Mutations in a minibinder against a Novosphingobium OmpA family protein

The target is an OmpA family protein from Novosphingobium, possibly a single domain of it.

Target sequence: MASGPVHAQSAVRIEAGALVLPAPVRFESGTDVLAKGSDEGLSQVAQFLAEKSYISLLRIETNASMLPDRDANLTLGAARAKRLSAWFEAHGIDCKRLILVTFGQDKPVAAGRSEENERVEFRPAKLRGLAIGGMPVDGGGMVVQPPCP

Starting binder sequence: NKHKELVKFLAKNISEKDMRKIVEKSFQKLLAKLDEGKDIKKDIKAVKEFQSLLKLYKDYLKELAKQ

Here is the predicted structure of the unmutated complex.
Amino acid sequence: MASGPVHAQSAVRIEAGALVLPAPVRFESGTDVLAKGSDEGLSQVAQFLAEKSYISLLRIETNASMLPDRDANLTLGAARAKRLSAWFEAHGIDCKRLILVTFGQDKPVAAGRSEENERVEFRPAKLRGLAIGGMPVDGGGMVVQPPCP
Amino acid sequence: NKHKELVKFLAKNISEKDMRKIVEKSFQKLLAKLDEGKDIKKDIKAVKEFQSLLKLYKDYLKELAKQ
């Protein structure tokens, strides 16, 4: 019995090509462990995908910058992407709707090791099967093992 | 090429902020049509073209900053 989304919970939208979530999705520093509160944000993404069936492919973009070297951050970013994919599959999202991408430390928004660079972004990459802005391939980053075995 | 001349014109007349607003407005129009179940072939093409122009615009500004 849904009376429509609660005002605060219905604020998921797309801006500048990415989902804007009221509840952020984060990992504990230097790990692939989801931080407290991230289940709420992931549930908001899952609900949004269910409501917007025209999003036929969603890029999950992870970043990691807190480890000492680039390769370690790339590996951590990949592990984070896999963790998110597993969460979505466990919560009913078809793995064929997801593409996993990590930038490691290579797409910073702040200089150096900064928590601002530890972000997760969700970007529609196909709408009704049509690629947008080249996004599955040309959106950059390293494609992590596909979520569908 | 003809896109370079267009980009130079845009750089003289439109800020990066305004270029981003144009791209964003085009994308929001596309999303509205998707929500309504309408045909989107023209709209997705327009979004791709504006995104490409914004990239070229930013690259041109970077080139100018090196001079």

All structures and effects described here are predictions from a model, and none has been checked by experiment.

1. V47I, in the binder's third helix, is predicted to be harmful. Val47 rests against the target's Ile132, whereas isoleucine finds no lasting partner. Both side chains are hydrophobic and branched, so the extra carbon probably makes for a poorer fit. The starting design remains the running best.

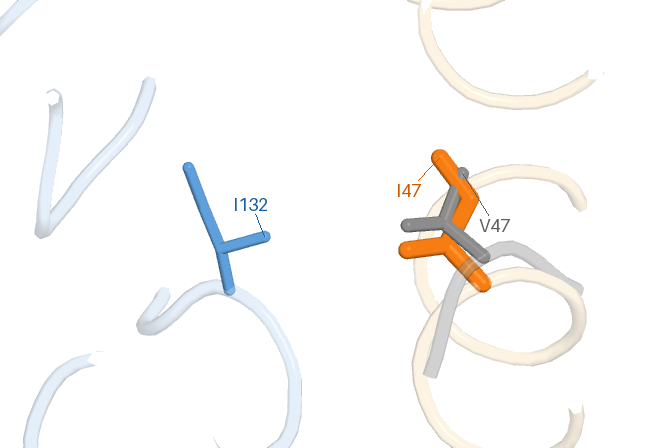
V47I is shown with the old side chain in gray, the new one in orange and the target's Ile132 in blue. Dashes in these pictures mark polar contacts in a single prediction; the discussion ignores those that don't recur across predictions.

2. E24A, in the second helix, leaves the mutant far less likely to bind, by the model. Glu24 accepts a hydrogen bond from the backbone of the target's Ala16. Alanine's methyl group cannot do this, and the binder no longer has a reliable placement, which suggests that the bond helps to position it.

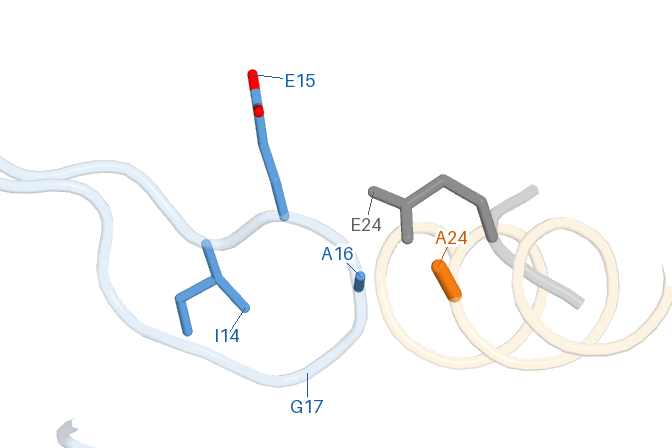
E24A is shown with the target's Ile14, Glu15, Ala16 and Gly17.

3. L30A, also in the second helix, is predicted to be very damaging. Leu30 lies against Leu127 in a target strand, and with alanine the model cannot place the binder with confidence. Trimming the side chain probably removes hydrophobic surface that this pairing needs.

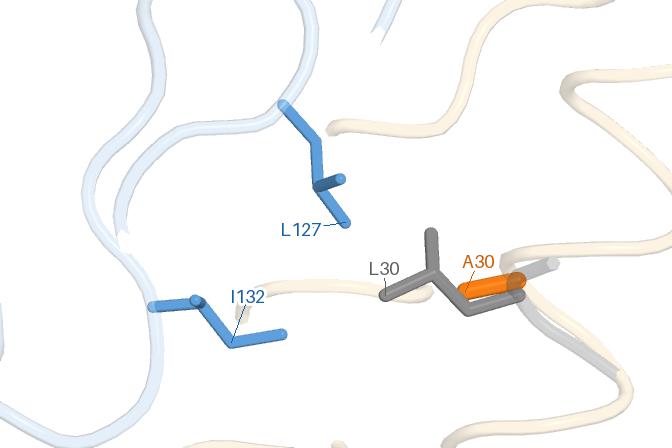
L30A is shown with the target's Leu127 and Ile132.

4. With L30Q, predicted affinity is much lower than for the starting design. Glutamine is close to leucine in size but offers the target's Leu127 a polar amide, and again no convincing complex emerges. Bulk alone appears insufficient at this position.

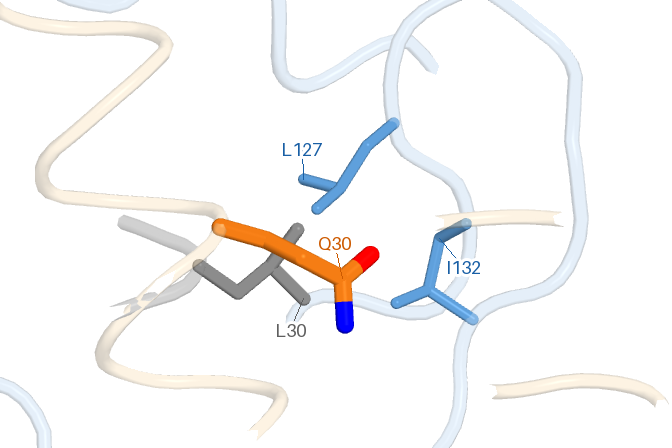
L30Q appears beside the target's Leu127 and Ile132.

5. K38I, in the loop between the second and third helices, is predicted to be very harmful. The hydrogen bond to the target's Arg128 survives, since it comes from the binder's backbone. Elsewhere, binder Asp35 stops packing against target Tyr54, and binder Lys48 loses its hydrogen bond to the backbone of target Ala131. A branched residue in the loop may shift the flanking helices, though these losses need not explain so large an effect.

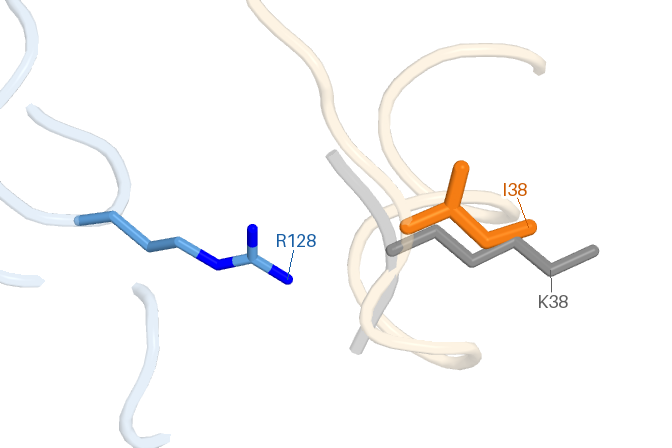
K38I is shown with the target's Arg128.

6. E24Y makes binding far less likely, by the model. In place of the complex in which Glu24 bonds to the backbone of target Ala16, there is no well-defined arrangement. Since both a small residue and a large aromatic one fare badly, the glutamate's carboxylate is probably what matters.

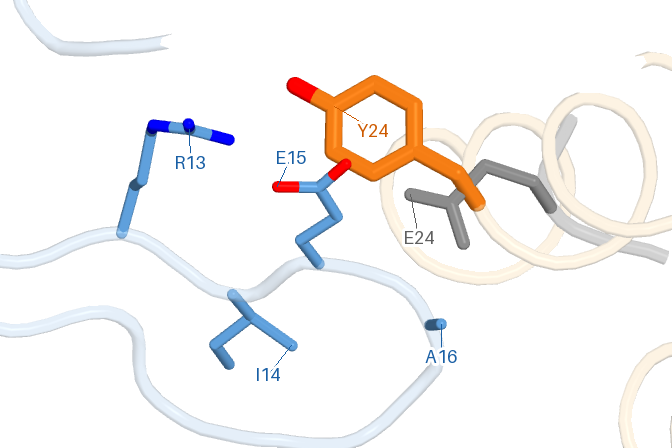
E24Y appears with the target's Arg13, Ile14, Glu15 and Ala16.

7. F27Y, in the second helix, is predicted to be helpful. Phe27 touches the target's Ile14 and Ile132, while tyrosine keeps Ile14 and exchanges Ile132 for Gly17. Binder Leu30 now reaches target Ile132, and binder Ile40 meets target Arg128. This added packing may outweigh two losses: binder Asp35 no longer lies against target Tyr54, and binder Lys48 gives up its bond to target Ala131. The mutant becomes the running best.

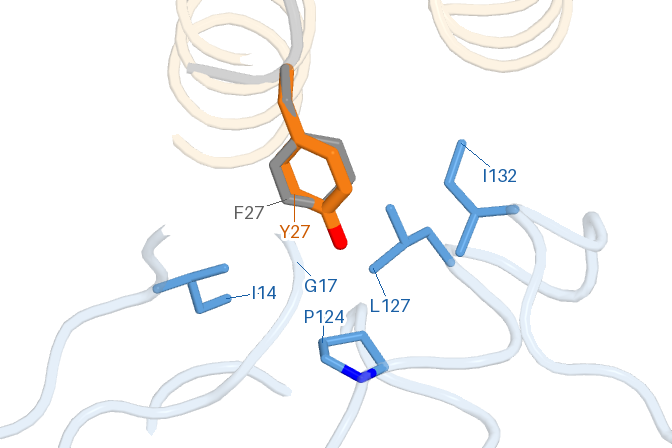
F27Y is shown among the target's Ile14, Gly17, Pro124, Leu127 and Ile132.

8. D43E, added to the F27Y design, is predicted to be harmless but no improvement. Neither acidic side chain holds a steady contact with the target from this third-helix position, which fits the neutral result. Binder Asp35 regains its packing against target Tyr54 without evident benefit, and the mutation is not kept.

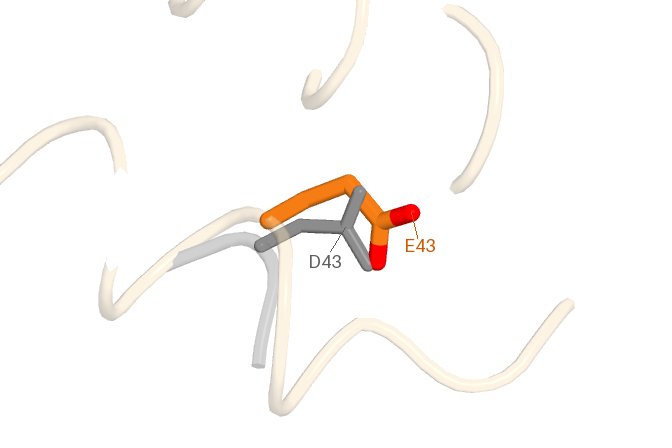
D43E is shown with no target residue near enough to be drawn.

9. V47I, this time alongside Tyr27, lowers predicted affinity. Here valine and isoleucine both touch the target's Ile132, so the contacts do not explain the decline. The smaller valine is nevertheless favored in both backgrounds, and it stays.

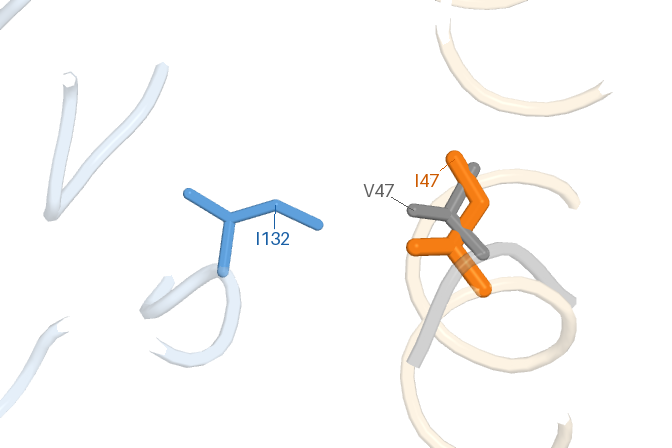
V47I appears next to the target's Ile132.

10. D35N, in the second helix, is predicted to be damaging. Asp35 forms a salt bridge with the target's Lys52 and a hydrogen bond with its Tyr54, but asparagine only grazes the two. Because the amide has nearly the same shape as the acid, the comparison points to the negative charge as the useful feature.

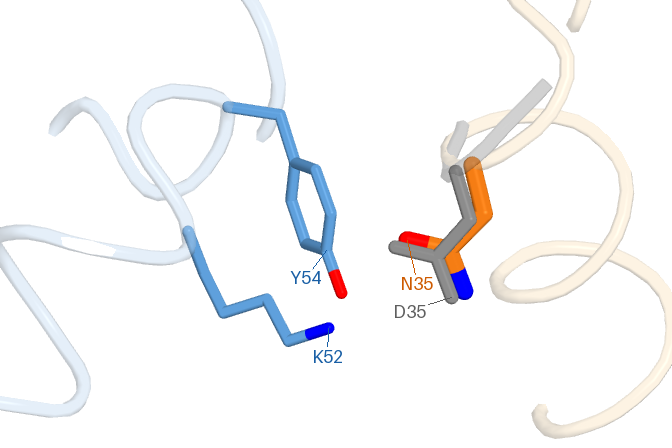
D35N is shown with the target's Lys52 and Tyr54.

11. The L30I mutant is less likely to bind than the running best, by the model. Leu30 sits against the target's Leu127 and Ile132, whereas isoleucine scarcely reaches either, and binder Ile40 loses its contact with target Arg128. The two isomers are similarly hydrophobic, so branching nearer the backbone is the likely drawback.

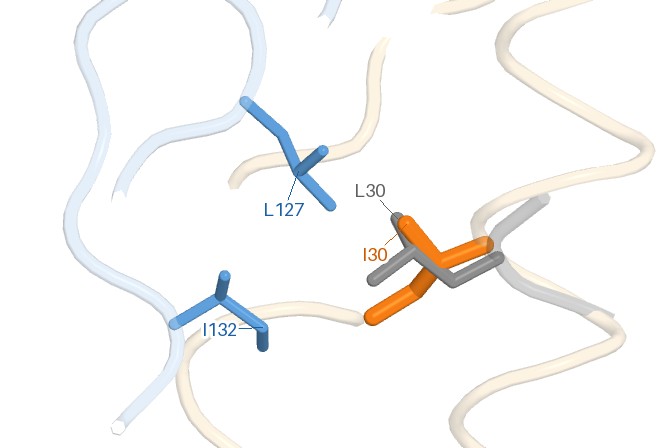
L30I is drawn with the target's Leu127 and Ile132.

12. L31I, one residue along the helix, is predicted to be tolerated, with essentially no change. Isoleucine preserves leucine's contact with the target's Ile14, and binder Asp35 again lies against target Tyr54. Position 31 seems less particular about branching than position 30. With nothing gained overall, the running best keeps Leu31.

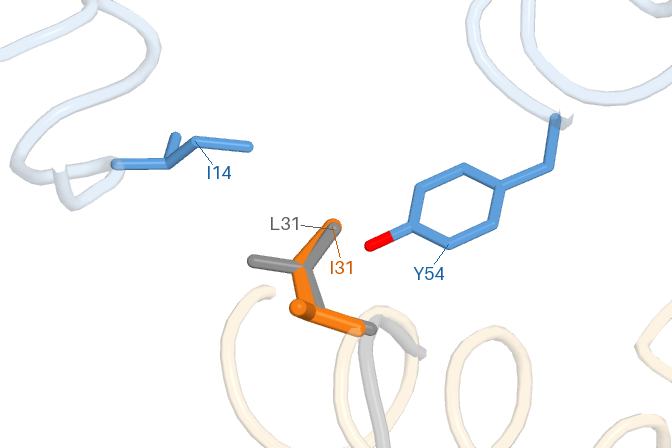
L31I is shown with the target's Ile14 and Tyr54.

13. For Y27M, predicted affinity is lower. Tyr27 covers the target's Ile14 and Gly17, while methionine touches Ile132 instead. Phenylalanine and tyrosine both reach Ile14, suggesting that a broad, rigid ring fits this surface better than a flexible chain does.

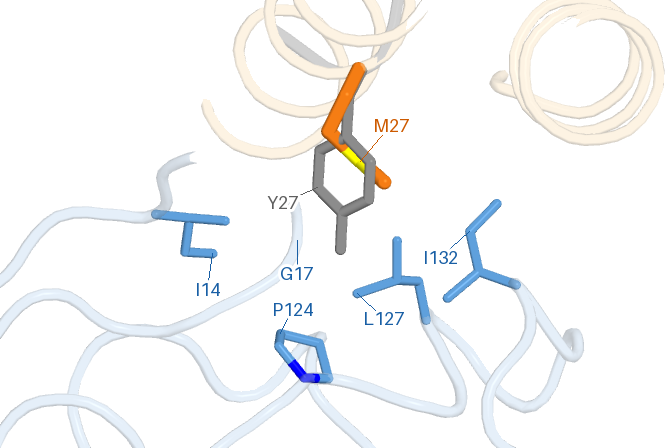
Y27M appears among the target's Ile14, Gly17, Pro124, Leu127 and Ile132.

14. I40R, in the third helix, is predicted to be advantageous. Like isoleucine, arginine lies against the target's Arg128, although it brings two positive charges together, which is normally unfavorable. The binder also shifts on the target. Its Tyr27 gains target Ile132 and Met135, and its Asp35 settles against target Tyr54, while its Leu30 draws away from target Leu127 and Ile132 and its Leu34 leaves target Arg128. The benefit may therefore come from the new seating more than from the arginine pair. This mutant, carrying F27Y and I40R, becomes the running best.

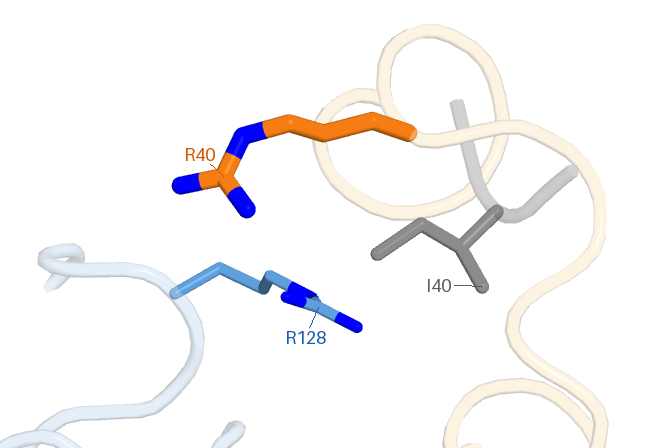
I40R is shown with the target's Arg128, with the old binder laid onto the new pose.

15. L31K is predicted to be severely damaging. In the running best, Leu31 nestles against the target's Ile14 and Tyr54, and with lysine the model finds no dependable way to seat the binder. Given that isoleucine was tolerated earlier, the probable cause is the cost of placing a charge in a hydrophobic contact.

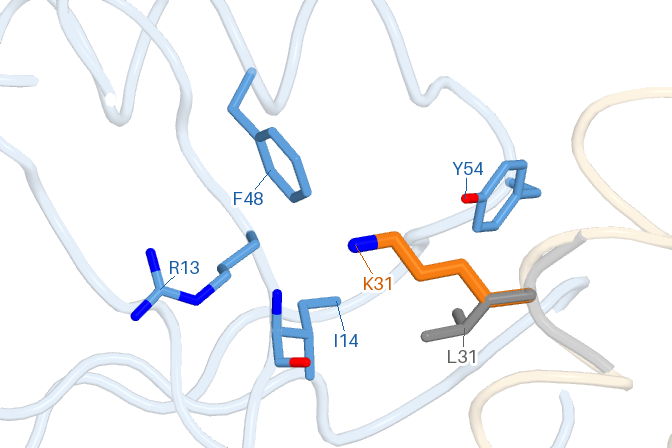
L31K is shown with the target's Arg13, Ile14, Phe48 and Tyr54, with the mutant laid onto the earlier design's pose.

16. L30F gives a much lower predicted affinity. Leu30 now only brushes the target's Leu127, and phenylalanine makes no lasting target contact at all. Binder Asp43 gains packing and a salt bridge with target Arg128, but binder Leu54 loses target Met135. The ring may disturb how the helices sit, since the faint contact at position 30 hardly accounts for so large a drop.

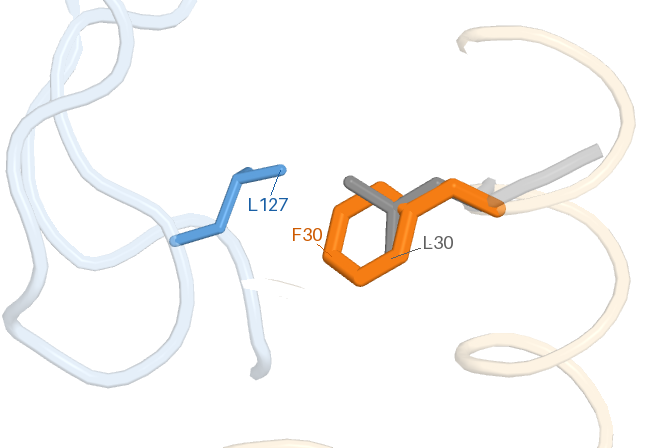
L30F is shown with the target's Leu127.

17. L30Y is predicted to be harmful relative to the running best, though less so than L30F. Leucine's light touch on target Leu127 again gives way to no stable contact. Binder Asp43 pairs with target Arg128 as before, and this time binder Lys58 stops packing against target Asp138. Aromatic rings appear to fit poorly here, but the contacts do not show why tyrosine costs less.

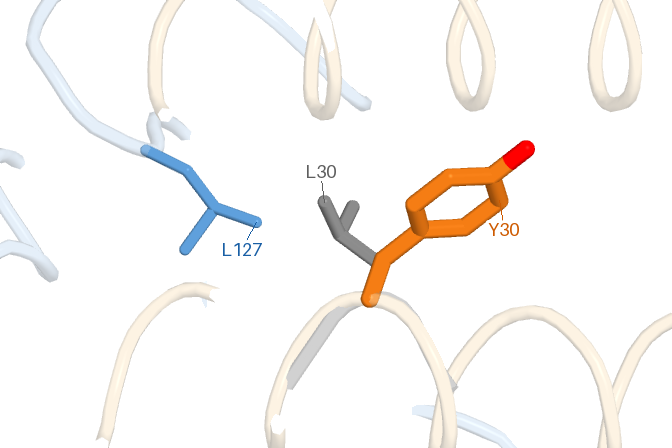
L30Y appears with the target's Leu127.

The best design overall is mutant 14, which carries F27Y and I40R. By the model, it is far more likely to bind than the starting design, and its interface is predicted with confidence.

Final binder sequence: NKHKELVKFLAKNISEKDMRKIVEKSYQKLLAKLDEGKDRKKDIKAVKEFQSLLKLYKDYLKELAKQ

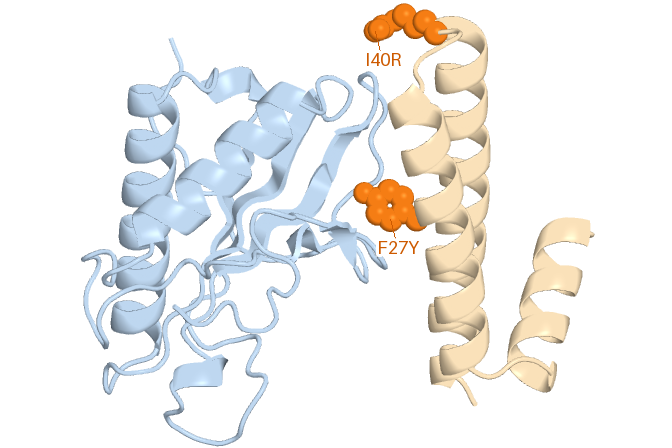
The whole final complex is shown with the target in pale blue, the binder in pale orange and the side chains changed by F27Y and I40R as orange spheres.

The predictions favor a binder that covers the target's hydrophobic residues with two helices and adds a few well-placed polar contacts. On the second helix, they favor tyrosine at position 27, against target Ile14, Ile132 and Met135, and leucine or isoleucine at 31, against target Ile14. Leucine at 30 outperforms every replacement tried, even when its direct contact is faint. Acidic residues flank this patch: Glu24 bonds to the backbone of target Ala16, and Asp35 engages target Lys52 and Tyr54.

On the third helix, the predictions prefer arginine to isoleucine at 40, beside target Arg128, and valine to isoleucine at 47, which ends up against target Leu127 and Leu130. The binder's Gln28 and Gln51 also bond to the target's backbone, its Leu34, Lys48, Phe50, Leu54 and Tyr57 add packing, and its Lys58 forms a salt bridge with target Asp138, although none of these was varied. The changes to avoid, by the model, are removing the acid at 24 or 35, putting methionine at 27, altering the size, polarity or branching of Leu30, placing lysine at 31, and introducing isoleucine at loop position 38.